# Reshaping a minibinder against a stress-response A/B barrel protein

We began with a 78-residue minibinder that laid its second and third helices against a mostly helical patch of its target, a stress-response A/B barrel domain-containing protein from Chaetothyriales. All structures, and the effect of every swap, were inferred from computer predictions rather than measured.

The target sequence: MAPKYIKRVTLFKIPNEEDIDAVLAQYDILRKTAQKDGASYIVANEARRIENAAEERSQGYTLISITTFNSKEDYNYYDKQCSAHAKLRDFAATRRTGVAVLQLESDLGVGP

The starting design: QNFENMTLKELLAYANELLDRLREALDNGDDEAALAISIEYTYAKEALMIMGIDPADQKELERRADIVYDVYDDRFPG

A model of the two together, with the target as the first chain:
């Protein structure tokens, strides 16, 4: 069976503690406001501080976001067209010193 | 930029101009300009959606934006 979901994992290196909180607040706004054709389309988003950021193996990443979509089309819309995401991306750009964006297919649902 | 004094036609033309300027800034490696233009384009597009942009015009704008933002995402991923 083909995977049901597309997931995006975004990792940010945000060294300033206040900026971590600020970007997390932008994810709150994203969850509330992101729309495609006038309707919500993001299945779920969870954004968190990385608890082991002090360890070398976390490589300096301090914030993780996991975003779930029903389709690659919705992922591409988020990536290229979504105003709510564009605002977050551009807000984070001046506050982060590193970033990784990973795309995967998943047949697993989303937790609480 | 204050969009409330623009007609839908004027704002659509402005959004398209912003995409042209964004591509130029990216081609020149001008990261500061590219970021500023991306922010302005985002608000312009949002205003167009609120004002009721024609679906065909929206599709064409988004097609052009896809091309530009493929380049932009290499510089400003997230």
């Amino acid at each position: 069976m083909a995977p049901k979901y597309i997931k995006r994992v975004t990792l940010f290196k945000i060294p300033n503690e206040e900026d971590i909180d600020a970007v997390l607040a932008q994810y709150d706004i994203l969850r509330k406001t992101a729309q495609k054709d006038g309707a919500s389309y993001i299945v779920a988003n969870e954004a968190r501080r990385i608890e082991n950021a002090a360890e070398e193996r976390s490589q300096g990443y301090t914030l993780i976001s996991i975003t779930t979509f029903n389709s690659k089309e919705d992922y591409n819309y988020y990536d290229k067209q979504c105003s709510a995401h564009a605002k977050l991306r551009d807000f984070a750009a001046t506050r982060r010193t590193g970033v990784a964006v990973l795309q995967l297919e998943s047949d697993l649902g989303v937790g609480p | 930029q204050n969009f409330e004094n623009m007609t839908l036609k004027e704002l659509l033309a402005y959004a398209n101009e912003l995409l042209d300027r964004l591509r130029e800034a990216l081609d020149n490696g001008d990261d500061e300009a590219a970021l500023a233009i991306s922010i302005e384009y985002t608000y312009a597009k949002e205003a167009l959606m609120i004002m009721g942009i024609d679906p065909a015009d929206q599709k064409e704008l988004e097609r052009r934006a896809d091309i530009v933002y493929d380049v932009y995402d290499d510089r400003f991923p997230g």

Along the binder's second helix, Leu35, Ser38 and Ile39 gathered around target Asp90, while Thr42, Tyr43 and Glu46 met target Lys87. The third helix ran past target Gln81, Lys80 and Arg89. Beyond it, the binder's tail reached target His85, Arg96 and Val99. This was our first parent sequence, the best design so far against which a new one was judged.

## p.Glu46Arg

Binder Glu46, on the second helix, formed a salt bridge with target Lys87. With arginine there, the design came out far behind in the prediction. It could not be placed reliably on the target, but the swap probably turned an attraction into a repulsion between positive charges.

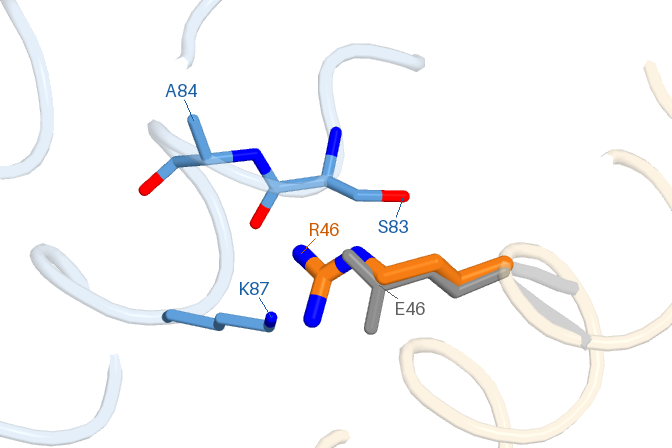
The p.Glu46Arg design is laid onto the parent's pose, with the old side chain gray, the new one orange, and target Ser83, Ala84 and Lys87 blue. Here and below, any dashes link polar atoms that lie close in one sampled model; some don't hold up in repeat predictions, and the text doesn't count them.

## p.Phe76Leu

In the binder's tail, Phe76 only grazed target Arg89, Ala93 and Arg96. Leucine was predicted to boost binding, and it entered the parent sequence. Leu76 itself just brushed target Arg89 and Arg96. Elsewhere, binder Leu35 gained contact with target Ala93, and binder Asp73 lost its salt bridge to target Lys80. Perhaps removing the ring let the second helix settle closer.

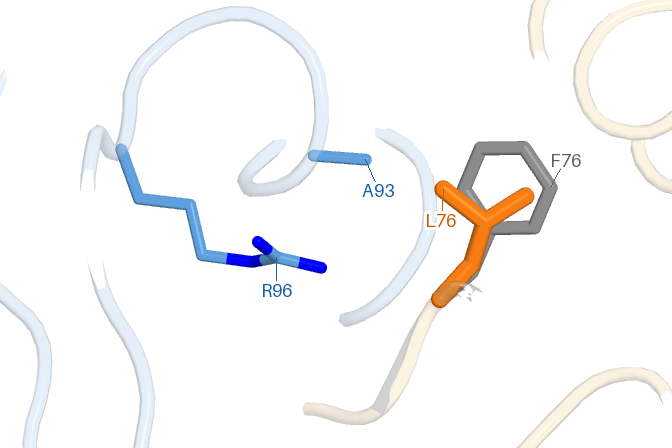
The p.Phe76Leu swap is shown beside target Ala93 and Arg96.

## p.Gly78Tyr

The binder ended in Gly78, whose backbone hydrogen-bonded to target Arg8 and His85 in this parent. The tyrosine design was expected to be a much weaker binder, and no trustworthy pose emerged. A bulky ring may not have fitted where glycine, which has no side chain, had tucked in.

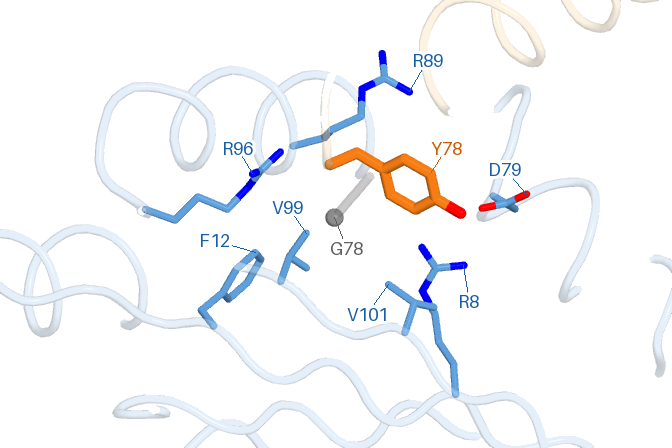
The p.Gly78Tyr swap appears among target residues including Arg8, Phe12, Arg89 and Val99.

## p.Leu35Met

Binder Leu35 rested against target Asp90 and Ala93 from the second helix. Methionine was predicted to diminish binding sharply. The resulting pose was too uncertain to explain why, though a longer, more flexible chain may have been a poor substitute for leucine's compact branch.

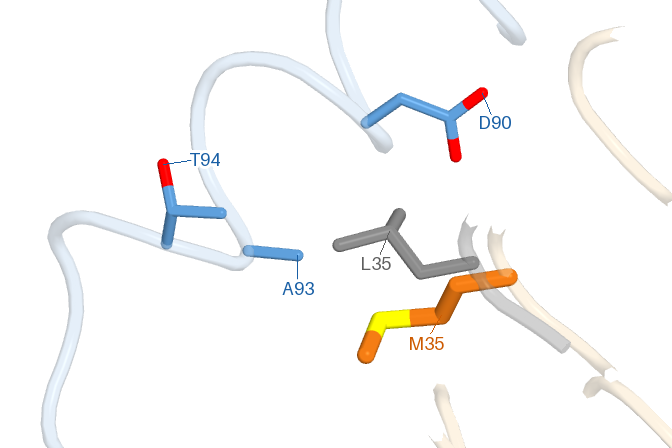
Target Asp90, Ala93 and Thr94 are drawn around p.Leu35Met.

## p.Thr7Ser + p.Leu76Phe

Here two binder loop residues changed together: Thr7, which had no lasting contact with the target, and Leu76, which brushed target Arg89 and Arg96. In the prediction, the pair came out far behind.

Ser7 also made no steady contact. The restored Phe76 leaned on target Ala93, while binder Leu35 lost that same partner and binder Glu46 lost its packing against target Ser83. This suggested competition for the alanine, although the design did not separate the two swaps.

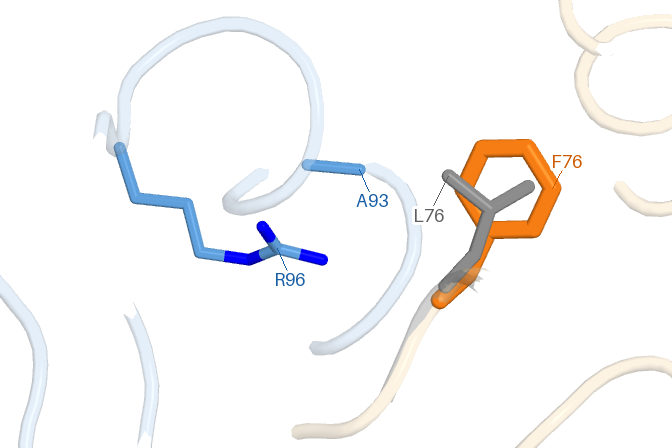
The p.Leu76Phe swap is shown with target Ala93 and Arg96.

## p.Tyr43Asp + p.Asp66Glu

Binder Tyr43, on the second helix, lay against target Lys87, and binder Asp66, on the third, hydrogen-bonded to target Gln81. The design with both swaps was expected to be a stronger binder and became the parent sequence.

Asp43 hardly reached target Lys87, Glu66 lay along target Lys80, and binder Asp73 recovered its salt bridge to that lysine. Extra negative charge near one lysine could have helped, as could longer reach toward the other, so neither swap earned the credit alone.

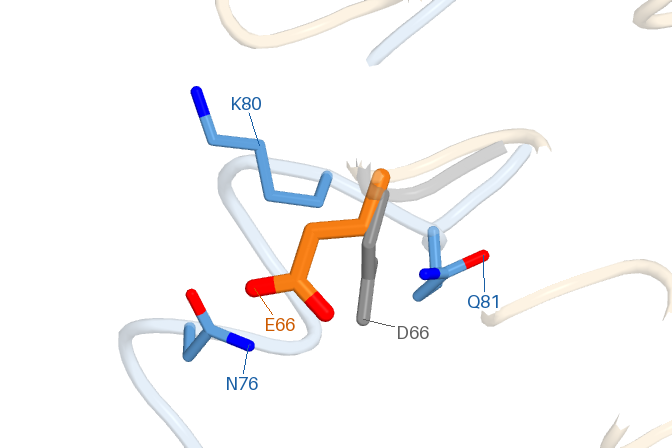
Target Asn76, Lys80 and Gln81 accompany p.Asp66Glu.

## p.Ile39Gln

Ile39, on the binder's second helix, sat against target Asp90. Glutamine left predicted binding about the same, so the parent kept isoleucine. The new side chain made the same contact, suggesting that this spot did not strictly need a hydrophobic residue.

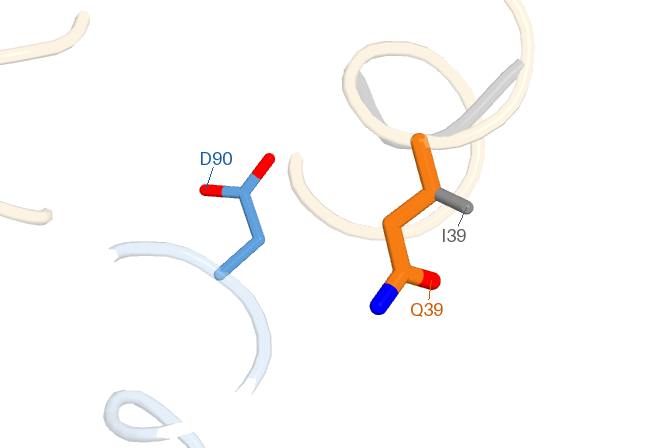
The p.Ile39Gln swap is drawn next to target Asp90.

## p.Glu66Leu

The binder's recently acquired Glu66 lay along target Lys80. With leucine in its place, the design came out behind in the prediction. Leu66 still touched the lysine, so contact alone seemed insufficient. Glutamate probably also offered a useful attraction to the positive charge, even without a salt bridge.

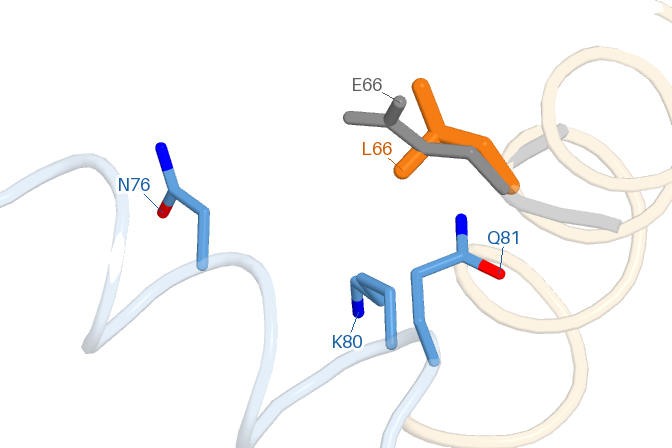
The p.Glu66Leu swap appears with target Asn76, Lys80 and Gln81.

## p.Thr42Trp

From the second helix, binder Thr42 nestled among target Ser83, Ala86 and Lys87. Tryptophan was predicted to diminish binding greatly. Its ring contacted target Gln81, Ser83 and Ala86, and binder Asp43 gained a salt bridge to target Lys87, but binder Ser38 lost its hydrogen bond to target Arg89. The added bulk probably disturbed a close fit between the helices.

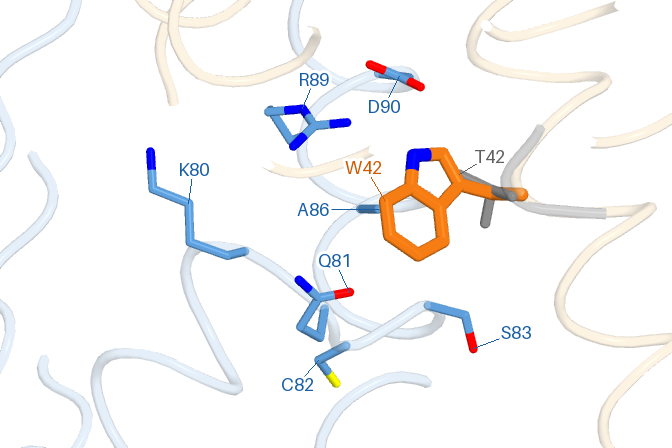
Target residues around p.Thr42Trp include Gln81, Ser83, Ala86 and Arg89.

## p.Gly78Leu

This design put leucine at the binder's terminus, where the Gly78 backbone bonded to target Arg8 and His85. It was expected to be a far weaker binder. Leu78 lacked those bonds and merely skimmed target Arg96 and Thr97, and the bond from binder Ser38 to target Arg89 also disappeared. The side chain seemed to have pushed the terminus out of its niche.

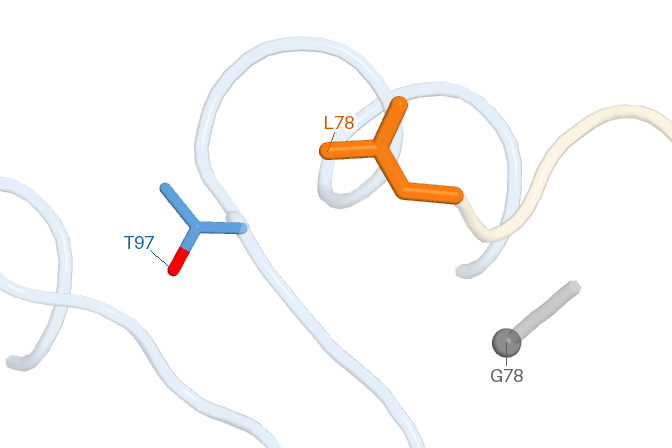
The p.Gly78Leu swap is shown near target Thr97, with the old binder laid onto the new pose.

## p.Ser38Ala

Binder Ser38 hydrogen-bonded from the second helix to both Arg89 and Asp90 of the target. The prediction put the alanine design far behind its parent. Ala38 kept only a faint contact with target Asp90. Since alanine is serine without the hydroxyl, the missing hydrogen bonds were the likeliest cause.

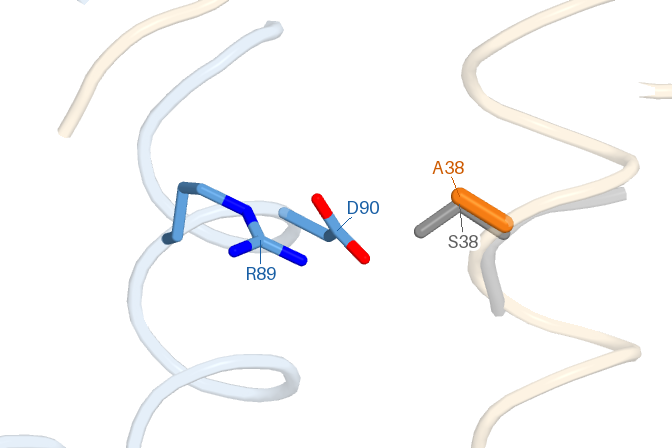
Target Arg89 and Asp90 are shown beside p.Ser38Ala.

## p.Leu76Tyr

Back in the tail, binder Leu76 made glancing contact with target Arg89 and Arg96. Tyrosine there was expected to make a weaker binder. It touched the same residues just as lightly, but binder Leu35 lost its contact with target Ala93. Both aromatic residues at this position had now coincided with the absence of that contact, which pointed to an indirect cost of a ring.

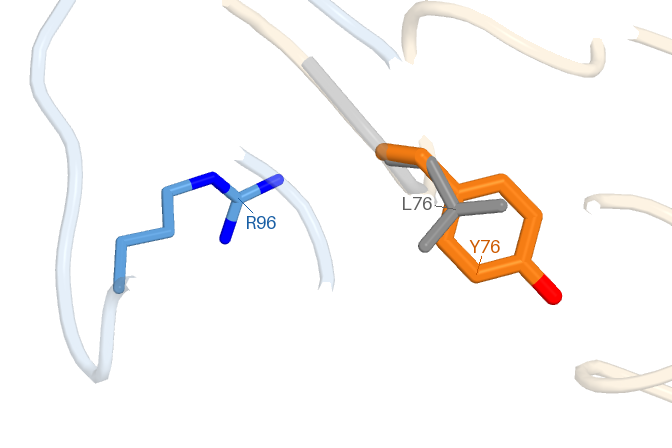
The p.Leu76Tyr swap is drawn with target Arg96.

## p.Tyr72Phe

Tyr72, on the binder's third helix, laid its ring against target Arg89 and hydrogen-bonded to target Asp90. Phenylalanine was predicted to diminish binding severely. The ring stayed against the arginine, but the hydrogen bond was gone. As with binder Ser38, a hydroxyl directed at target Asp90 appeared to matter a great deal.

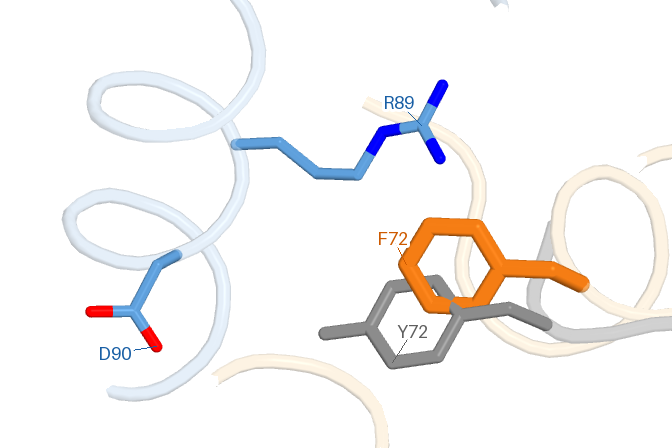
The p.Tyr72Phe swap appears alongside target Arg89 and Asp90.

## p.Glu62Ser

Earlier in the third helix, binder Glu62 rested against target Gln81 and bonded to it through the binder's backbone. The serine design came out far behind in the prediction.

Ser62 kept the backbone bond and even added another hydrogen bond to that glutamine. Yet binder Leu35 parted from target Ala93, binder Thr42 from target Ala86, and binder Gly78 from target Arg8. The shorter side chain may have made its local bond at the price of shifting the whole binder.

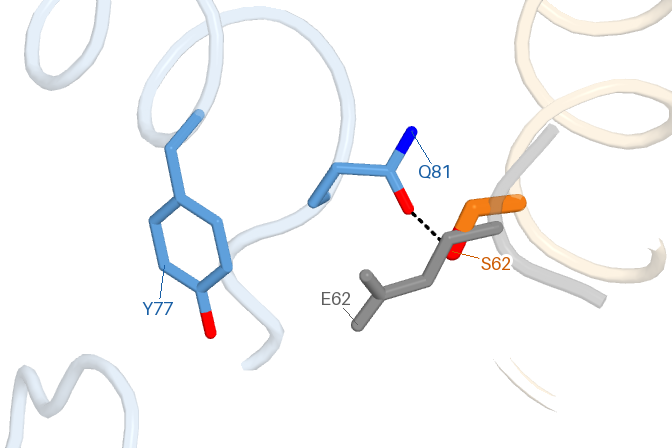
Target Tyr77 and Gln81 are drawn with p.Glu62Ser.

## p.Asp73Ile

Binder Asp73, on the third helix, formed a salt bridge with target Lys80 while lying near the like charge of target Asp79. Isoleucine was predicted to boost binding and joined the parent sequence.

Ile73 pressed against target Lys80, and binder Tyr69 and Asp70 gained packing against it too. Lysine has a long hydrocarbon stem, and covering that stem while relieving the repulsion plausibly outweighed the lost salt bridge.

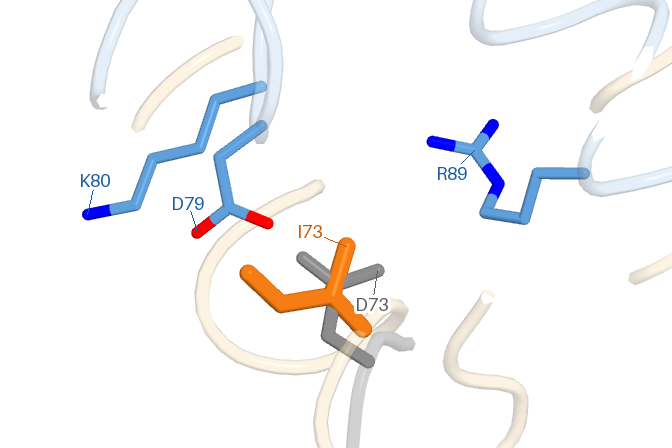
The p.Asp73Ile swap is shown among target Asp79, Lys80 and Arg89.

## p.Lys45Asp + p.Gly78Trp

Binder Lys45, on the second helix, hydrogen-bonded to the backbone of target Gln81, while binder Gly78 used its own backbone to hold target Arg8 and His85. Changing both gave a design expected to be a much weaker binder, with no dependable pose. Aspartate could not donate lysine's hydrogen bond, and tryptophan probably crowded the terminus, but their shares of the loss could not be separated.

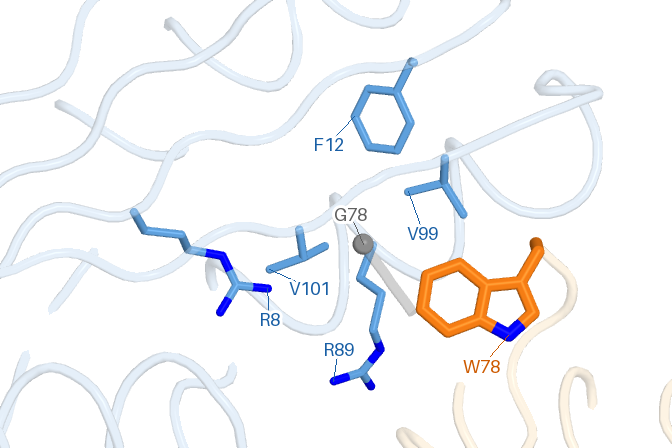
The design containing p.Gly78Trp is laid onto the parent's pose near target Arg8, Phe12, Arg89, Val99 and Val101.

## p.Lys45Arg

Binder Lys45, with its bond to the backbone of target Gln81, next changed alone to arginine. The design came out roughly level in the prediction, and lysine stayed. Arg45 preserved that bond and added one to target Tyr77, without evident benefit. Either long, positive donor seemed adequate.

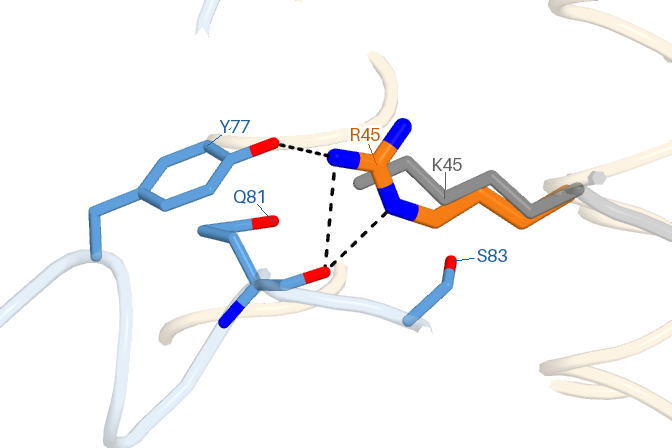
Target Tyr77, Gln81 and Ser83 surround p.Lys45Arg.

## p.Gly78Gln

Glutamine replaced binder Gly78, the backbone partner of target Arg8 and His85. This swap was predicted to diminish binding steeply, and the binder's placement became uncertain. A flexible polar residue had now fared like the aromatic and aliphatic ones, suggesting a need for glycine's small size or backbone freedom.

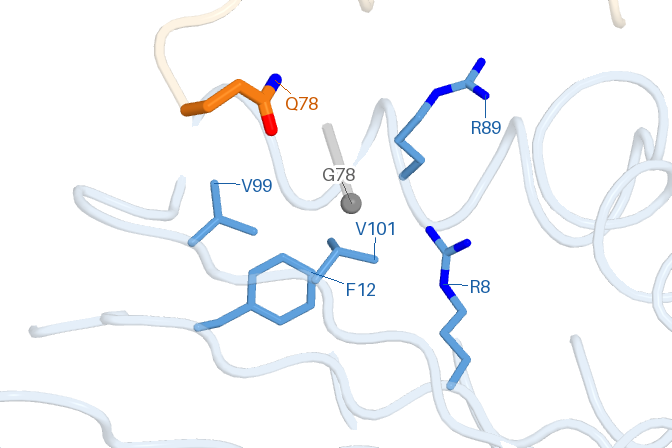
The p.Gly78Gln design is laid onto the parent's pose beside target Arg8, Phe12, Arg89, Val99 and Val101.

## p.Tyr43Asp + p.Asp66Glu + p.Asp73Ile + p.Phe76Leu

The best design overall carried these four swaps. It came out far ahead of the starting design in the prediction, with a confidently modelled interface.

The final sequence: QNFENMTLKELLAYANELLDRLREALDNGDDEAALAISIEYTDAKEALMIMGIDPADQKELERRAEIVYDVYIDRLPG

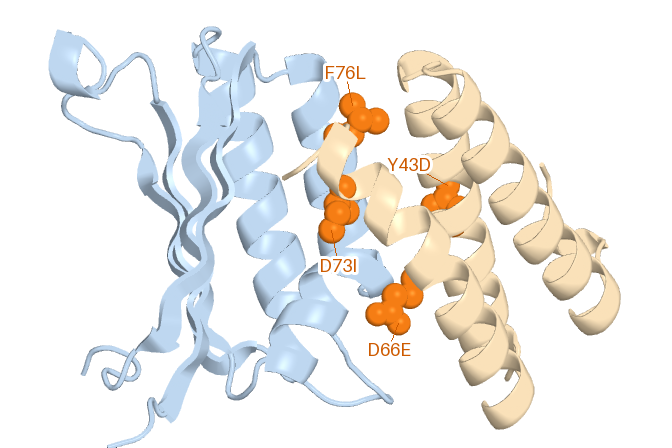
The whole final complex shows the target in pale blue and the binder in pale orange, with side chains that differ from the start as orange spheres.

So what did this target want from a binder? The predictions favored hydroxyls at binder Ser38 and Tyr72, facing target Arg89 and Asp90. Around them, they favored leucine at binder position 35, a compact threonine at 42, and leucine over a ring at 76. Glycine was preferred at binder position 78, where the backbone could reach target Arg8 and His85.

The target's lysines were best served by acidic partners together with close packing: binder Glu46 for target Lys87, and binder Glu66, Asp70 and the hydrophobic Ile73 for target Lys80. Near target Gln81, the predictions favored glutamate over serine at binder position 62 and accepted lysine or arginine at 45. Binder position 39 tolerated glutamine, while the value of binder Asp43 was never isolated.

The things to avoid, by these predictions, were like charges facing target Lys87 or Asp79, a bulky residue at binder position 42 or 78, and the loss of either hydroxyl aimed at target Asp90.